Student: The target is a polymerase beta nucleotidyltransferase domain-containing protein from Pseudomonadota.

Its sequence: MDTALSVSRYHPSDADIVALLSREVCGLSAVYRYGSAGGPYERADSDIDLAILADHALSHEQRLDLMTRLAKATCRDIDLNDLRTLPLTLRVQIVMEGVRLYARDRTAAELYDTHTLSDYVRLNEERAGILADVRARGSIYG

The starting binder: SKKAEKIEREIREWLEDIEEQYKRFQKQVEEIRELIEELSENGDDEDGEEIKEDLEELLEDLKFNLKLLKYLLEMLERMLERLREQ

Predicted starting complex, target first:
């Protein structure tokens, strides 16, 4: 593990979070932390925002139980989400600015991240016809 | 292994597609900048100003897509390097 990255993005609760989720979530594939936790503006009472990938969606009861247990372990409010249910713009932010705390298969998690970014670029490609329209308008003035 | 070779081939194909897309967006950004400059130099009618505003919005969207594509290229290149070292 790269020590420089660990120091700059370290959060004291990360190991406890990964350990609990790895024990309790069947088929856990990845865990991400995002938001202000571990960053330069973190306060002691800041919430910890987590997103996970797992083979199956968590039931509502399981999610609430995990949030309660994580909050007790970290002494912080926990927001725990399924990454696939988050808006695409937030998923892009998590990939680019968040921290992947755990991956069962590093290559698979990286591929998932690349698909997230590719999906966003593809969503924005609807503007491809605008250049053709602009060139047609430009020839009117030329 | 065969799985690693398959993944590497898929990443290389994807990398080529993303590089081509990046070059297309770069070219579009330059073309749009030149057109905005031409509209600014050719006077201030209402039709030209409306087109310029549309072009400036498109330019910002393309710039953001370039940032994402650059990040994606860097991710894919790092994955390829790791796979070759194994």
């Amino acid at each position: 593990m790269d020590t420089a990255l660990s120091v700059s993005r370290y959060h004291p609760s990360d190991a406890d979070i990964v350990a609990l989720l790895s024990r309790e979530v069947c088929g856990l594939s990845a865990v991400y932390r995002y938001g202000s936790a571990g960053g330069p503006y973190e306060r002691a009472d800041s919430d910890i925002d987590l997103a996970i990938l797992a083979d199956h969606a968590l039931s509502h009861e399981q999610r609430l139980d995990l949030m309660t247990r994580l909050a007790k372990a970290t002494c912080r409010d926990i927001d725990l989400n399924d990454l696939r249910t988050l808006p695409l713009t937030l998923r892009v932010q998590i990939v680019m600015e968040g921290v992947r705390l755990y991956a069962r298969d590093r290559t698979a998690a990286e591929l998932y991240d690349t698909h997230t970014l590719s999906d966003y670029v593809r969503l924005n490609e609807e503007r491809a016809g605008i250049l053709a329209d602009v060139r047609a308008r430009g020839s009117i003035y030329g | 292994s065969k799985k690693a070779e398959k993944i590497e081939r898929e990443i290389r194909e994807w990398l080529e597609d993303i590089e081509e897309q990046y070059k297309r967006f770069q070219k579009q950004v330059e073309e749009i900048r030149e057109l905005i400059e031409e509209l600014s130099e050719n006077g201030d009618d209402e039709d030209g100003e409306e087109i310029k505003e549309d072009l400036e919005e498109l330019l910002e969207d393309l710039k953001f897509n370039l940032k994402l594509l650059k990040y994606l290229l860097e991710m894919l290149e790092r994955m390829l390097e790791r796979l070759r070292e194994q």

How does this design sit?

Tutor: It is an 86-residue minibinder that lays two helices against a mostly helical surface. All structures and outcomes here are predictions, so experiments might show different effects on binding.

The second helix makes most of the contacts. Its Phe64, Leu68, Tyr71 and Leu72 cover a largely nonpolar patch around target Met96, Leu117, Tyr120 and Val121. Binder Asn65 hydrogen-bonds to target Asn124, and binder Arg82 forms a salt bridge with target Glu110. From the first helix, Trp14 rests against target Thr114, His115 and Ser118. This design is our first template, meaning the best so far, on which each variant is built and against which it is judged.

Student: What does Ile51Leu, in the second helix, do?

Tutor: It ranks about the same, so the template stays. Ile51 has no lasting contact with the target, and leucine only grazes target Val134.

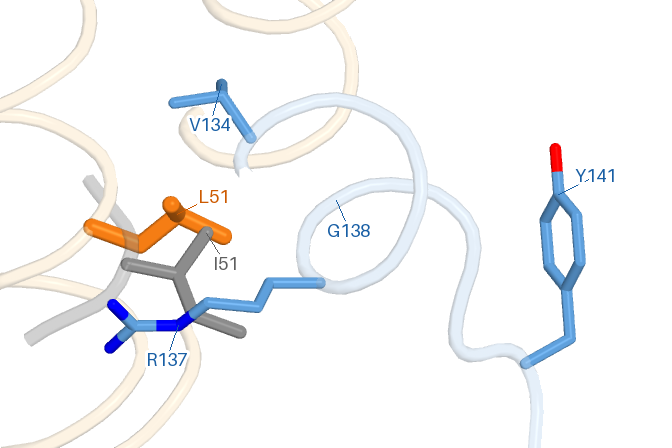
Ile51Leu near target Val134 and Arg137, with the old side chain gray, the new one orange and target residues blue. Dashes in these pictures mark polar contacts in a single prediction; the text counts only contacts that most of the models share.

Student: What about Leu68Phe, Tyr71Trp and Met79Leu together?

Tutor: That variant ranks far worse. In the template, Leu68 fits against target Met96, Tyr120 and Val121, Tyr71 hydrogen-bonds to the backbone of target Val95, and Met79 lies on target Glu110 and Leu111. The variant cannot be placed reliably. Larger rings might crowd the patch, and tryptophan lacks tyrosine's hydroxyl, but no single change can be blamed.

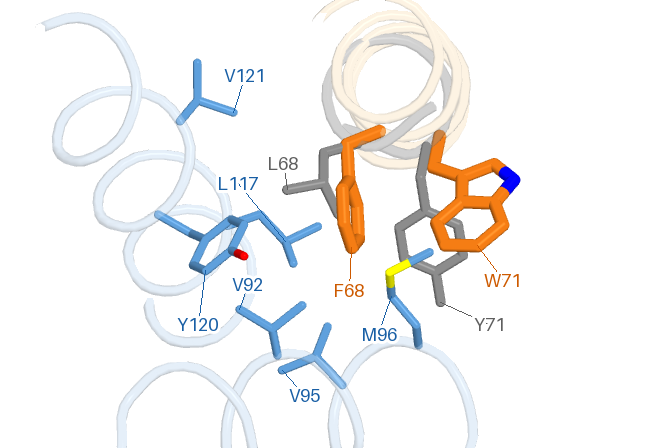
Leu68Phe and Tyr71Trp overlaid on the template's pose, near target Val95, Met96 and Tyr120.

Student: And Phe25Leu with Leu55Ile, one in each helix?

Tutor: The ranking hardly moves. Leu25 gives up the ring's contact with target Glu125, while Ile55 meets target Val134 as leucine does. The lost contact seems dispensable here.

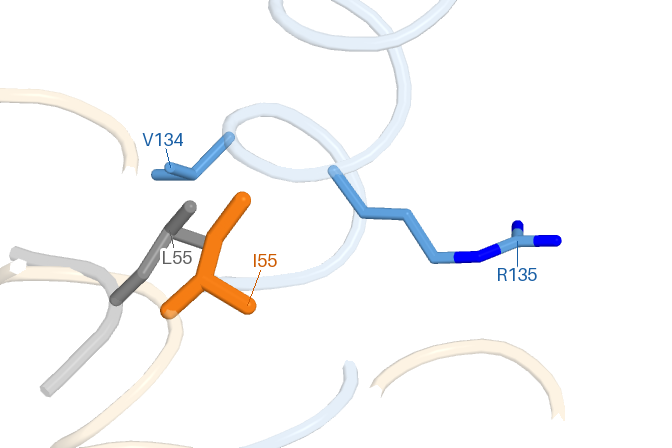
Leu55Ile beside target Val134 and Arg135.

Student: How does Arg82Ser fare?

Tutor: It is expected to hurt. Near the end of the second helix, Arg82 pairs with target Glu110 and leans on target Arg106 despite their like charges. The variant's placement is uncertain, but a short, neutral serine cannot make that salt bridge, which probably explains the loss.

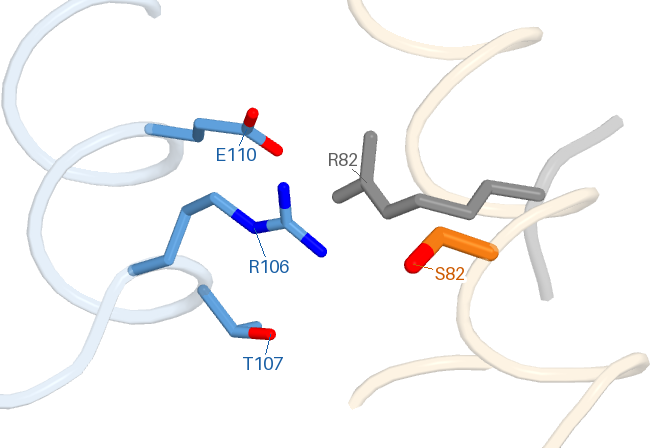
Arg82Ser with target Arg106, Thr107 and Glu110.

Student: What comes of Gly48Trp and Leu69Ile?

Tutor: They leave the ranking much as it is. Position 48 makes no steady contact even as tryptophan, and Ile69 keeps leucine's nonpolar contact with target Val121.

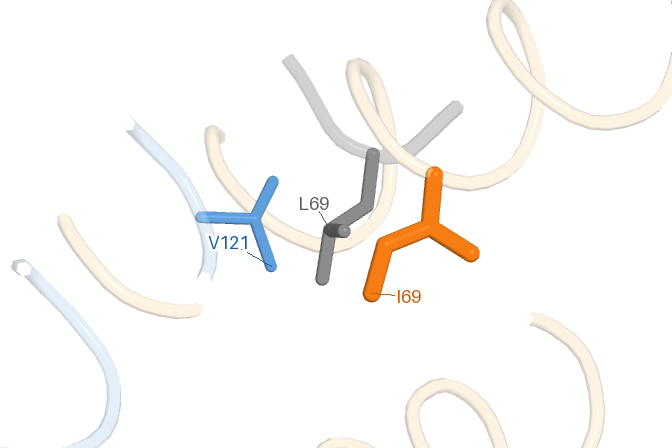
Leu69Ile next to target Val121.

Student: Suppose the changes are Glu31Asp, Lys67Val and Leu68Phe.

Tutor: Then the design ranks worse. Glu31 and Lys67 only brush target Leu131 and Met96, respectively, whereas Leu68 is central. The new contacts are too uncertain to describe. Phe68 now appears in two unfavorable variants, which makes it a suspect without isolating it.

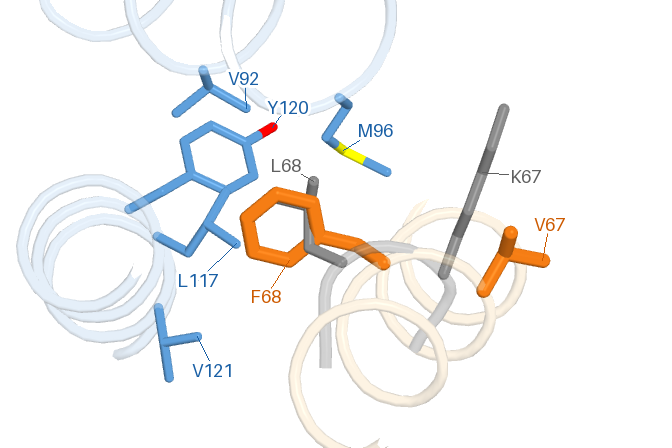
Leu68Phe and Lys67Val near target Met96, Tyr120 and Val121.

Student: What about Leu72Met alone?

Tutor: It ranks far better and becomes the template. Methionine touches the same target residues as leucine: Thr114, Leu117 and Ser118. Its longer, unbranched, flexible chain may fit them more comfortably and let the helices settle. Binder Phe25 gains contact with target Val121, and binder Phe64 with target Val92, though other contacts go, including binder Trp14 on target Ser118.

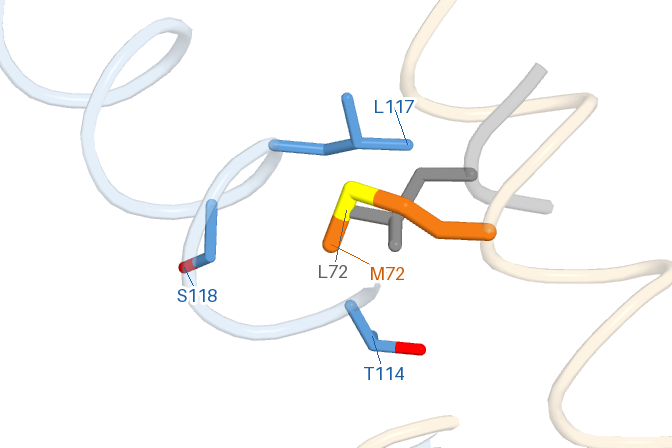
Leu72Met among target Thr114, Leu117 and Ser118.

Student: How do Met79Tyr and Arg82Pro compare with that template?

Tutor: Together they are expected to hurt badly. No dependable arrangement emerges for the complex. Proline cannot keep the salt bridge to target Glu110 and tends to disrupt helices, while tyrosine may be too bulky for methionine's place on target Glu110 and Leu111.

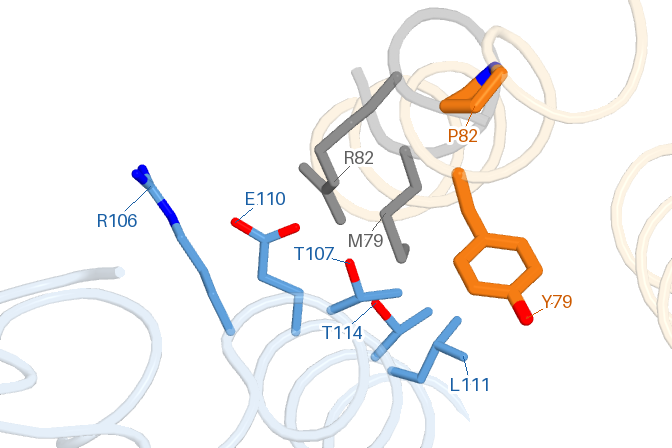
Met79Tyr and Arg82Pro near target Arg106, Glu110 and Leu111.

Student: And Ile51Ala?

Tutor: There is little difference in rank. Neither side chain holds on to the target. A salt bridge appears between binder Glu57 and target Arg127, with no evident net benefit.

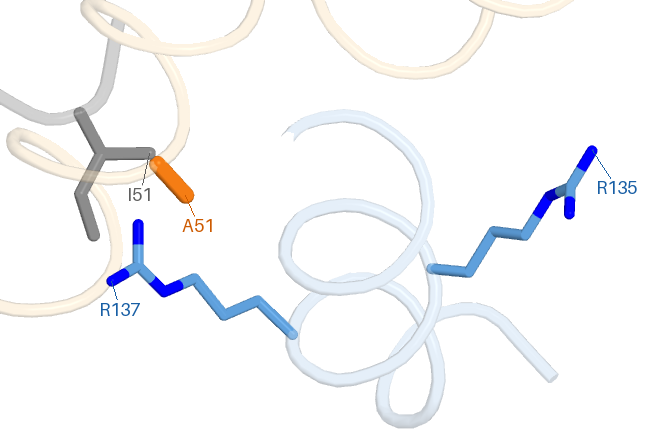
Ile51Ala with target Arg135 and Arg137.

Student: What happens with Leu58Met, Phe64Thr and Leu68Thr?

Tutor: The variant ranks about level with the template. Met58 stays on target Leu131, and Thr64 keeps target Tyr120 but loses Val92. Thr68 touches target Leu117 and Val121, leaving Val92, Met96 and Tyr120. The contacts don't explain why shedding so much packing is tolerated.

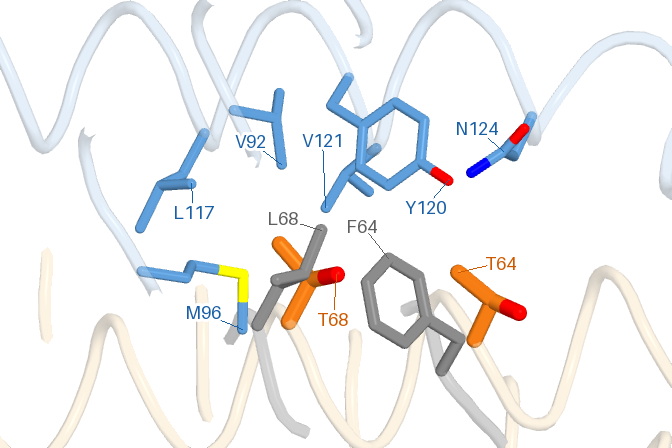
Leu68Thr and Phe64Thr facing target Leu117, Tyr120 and Val121.

Student: What about Ile51Asp, Asp61Leu and Arg78Ser?

Tutor: This combination ranks better, and all three changes enter the template. Position 61 trades a salt bridge with target Arg127 for packing against that residue and target Asn124. Exposed salt bridges are often worth little, and leucine can cover the carbon portions of polar side chains. Positions 51 and 78 make no steady target contact before or after, so Leu61 is a plausible contributor, though it is not isolated.

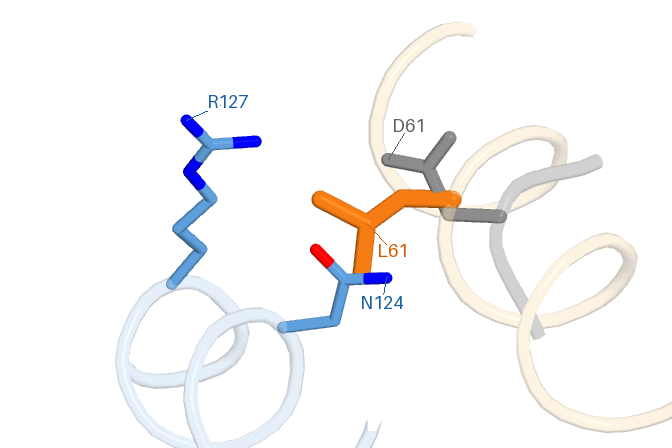
Asp61Leu beside target Asn124 and Arg127.

Student: And Trp14Asp with Leu35Gln, both in the first helix?

Tutor: The pair is expected to be roughly neutral. Tryptophan's packing on target Leu111, Thr114 and His115 dwindles to glancing contact, while Gln35 adds a hydrogen bond to target Arg135. Either the ring matters little or the effects offset each other.

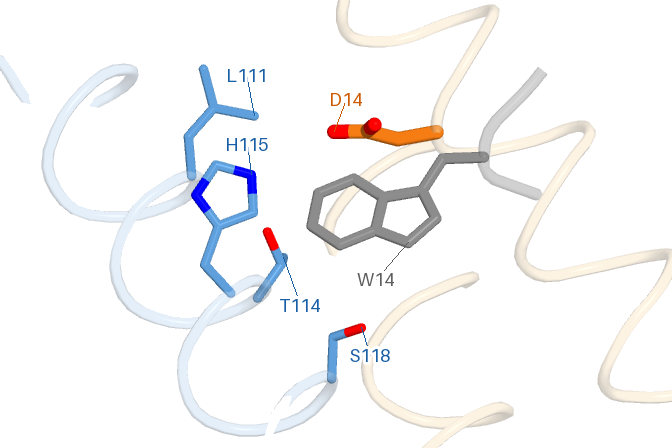
Trp14Asp near target Leu111, Thr114 and His115.

Student: How do Leu61Asp, Leu68Ala and Arg82Ala fare?

Tutor: They rank far worse. Asp61 recovers the salt bridge with target Arg127 at the expense of leucine's packing. Ala68 reaches target Met96 but no longer Tyr120 or Val121, and Ala82 loses all of arginine's contacts, including the bridge to target Glu110. Any of these losses along the second helix could contribute.

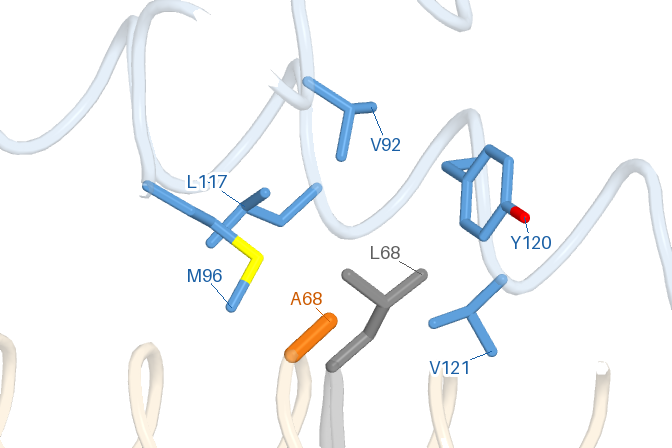
Leu68Ala facing target Met96, Tyr120 and Val121.

Student: What if Trp14Asp is paired with Arg82Ala?

Tutor: That is expected to hurt. Asp14 again only skims the target, and Ala82 lets go of target Arg106, Thr107 and Glu110. Since Trp14Asp is tolerated alongside Leu35Gln, and Arg82Ser ranks worse alone, the missing arginine is the likelier cause.

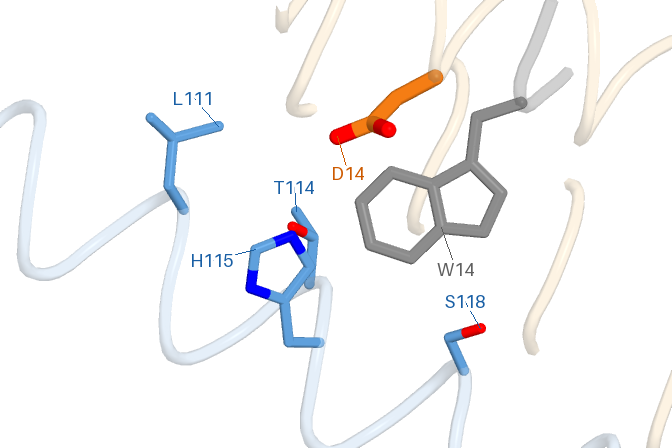
Trp14Asp with target Leu111, His115 and Ser118.

Student: And Glu38Leu with Asn65Arg?

Tutor: This variant ranks worse. Asn65 hydrogen-bonds to target Asn124 and the backbone of target Val121. Arginine instead bonds to the backbone of Asn124 and lies against target Glu125, and binder Leu69 loses its hold on Val121. Position 38 makes no steady contact either way, which suggests that the compact amide at 65 is the better fit.

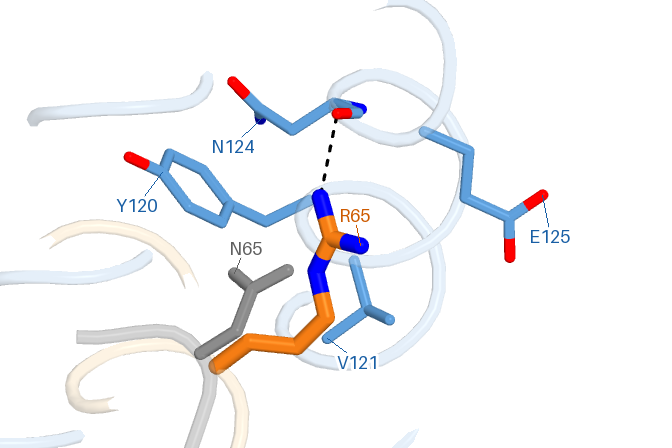
Asn65Arg near target Val121, Asn124 and Glu125.

Student: What do Leu58Met and Met79Asn do?

Tutor: They are expected to help, and both join the template. Met58 keeps target Ala128 and Leu131 and also reaches Ala132. Asn79 replaces packing on target Glu110 and Leu111 with hydrogen bonds to Thr107 and Glu110, so a neutral amide seems to suit this polar spot. Met58 also appears in an earlier neutral variant, but neither change is seen alone.

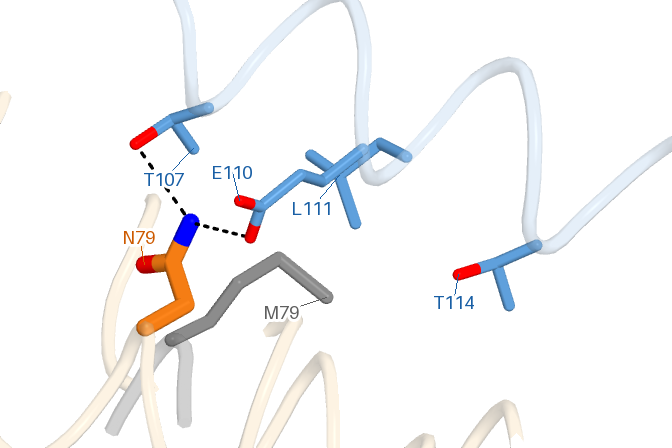
Met79Asn beside target Thr107, Glu110 and Leu111.

Student: How about Met58Ile, Leu68Tyr and Asn79Asp?

Tutor: The result ranks far worse. Asp79 loses the amide's hydrogen bonds and puts a negative charge beside target Glu110, probably causing repulsion. Ile58 loses target Ala128. Tyr68 adds contact with target Val92, but binder Phe64 comes off target Tyr120, possibly through crowding. The share of each change is unknown.

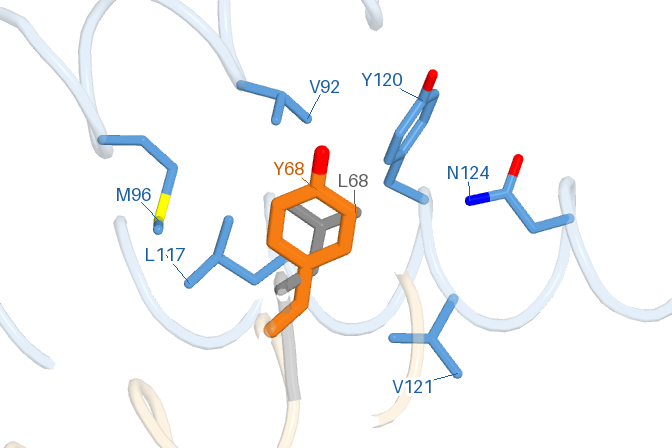
Leu68Tyr among target Val92, Met96, Tyr120 and Val121.

Student: What follows from Leu61Ile, Leu69Ile and Met72Gln?

Tutor: They are expected to hurt a great deal. Ile61 loses target Ala128, while Ile69 stays on target Val121. Gln72 hydrogen-bonds to target Ser118 and the backbone of Thr114, but those bonds may not repay the cost of taking an amide out of water. Position 72 is already known to sway the predictions, so it is a reasonable suspect, though the other changes may contribute.

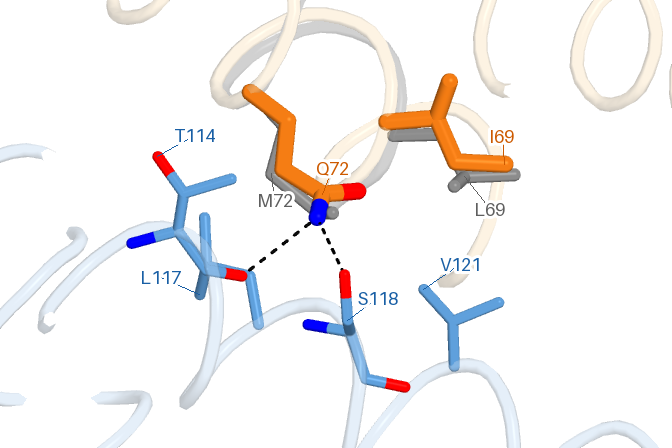
Met72Gln and Leu69Ile near target Thr114, Leu117, Ser118 and Val121.

Student: And Met75Phe?

Tutor: It ranks worse. Methionine lies along target Glu110, Asp113 and Thr114. The ring keeps only Asp113 of these and reaches target Val95, where binder Tyr71 loses its packing. A rigid ring may follow this surface less well and compete with its neighbor.

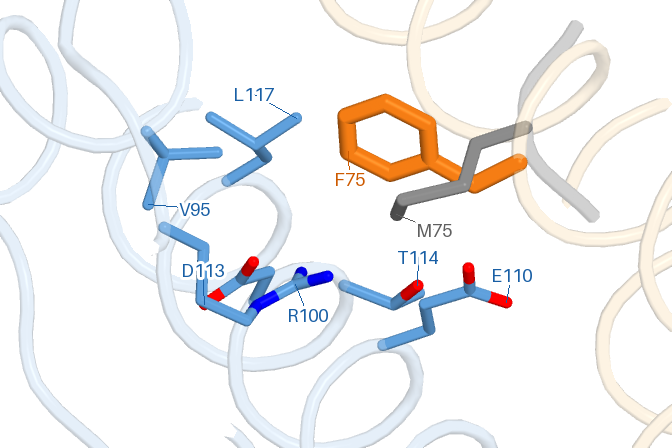
Met75Phe with target Val95, Glu110, Asp113 and Thr114.

Student: Which design is best overall?

Tutor: The one carrying Ile51Asp, Leu58Met, Asp61Leu, Leu72Met, Arg78Ser and Met79Asn. It ranks far better than the start, and its interface is predicted with confidence. In this complex, binder Asp51 also forms a salt bridge with target Arg135.

Its sequence: SKKAEKIEREIREWLEDIEEQYKRFQKQVEEIRELIEELSENGDDEDGEEDKEDLEEMLELLKFNLKLLKYMLEMLESNLERLREQ

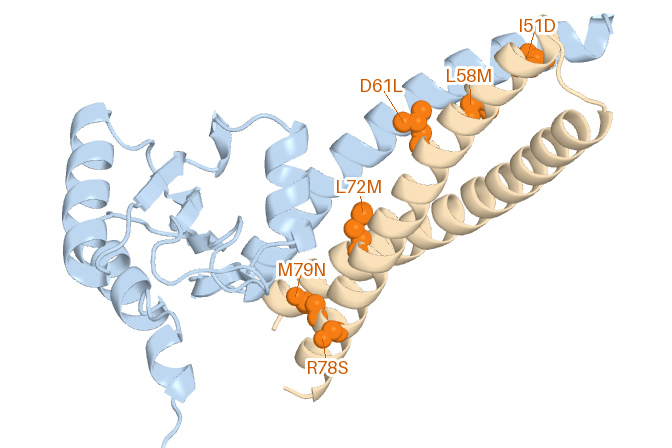
The whole final complex, with the target pale blue, the binder pale orange and side chains that differ from the start as orange spheres.

Student: So what does this target want from a binder?

Tutor: The predictions favor a helix with a nonpolar face and a few well-placed polar groups. The clearest preference is for flexible methionine at binder position 72, against target Leu117 and Ser118. Methionine also beats phenylalanine at 75. Binder Leu68 and Tyr71 cover the patch around target Met96, while binder Met58 and Leu61 extend the packing toward target Ala128, although their support comes from combined changes.

Among polar groups, the predictions favor binder Asn65 beside target Asn124, and neutral Asn79 with positive Arg82 beside target Glu110. They disfavor every variant that removes Arg82, as well as combinations with an aromatic ring or alanine at 68, arginine at 65, glutamine at 72 or aspartate at 79. Threonine at 68 is tolerated in one combination, and binder positions 48 and 51 appear permissive.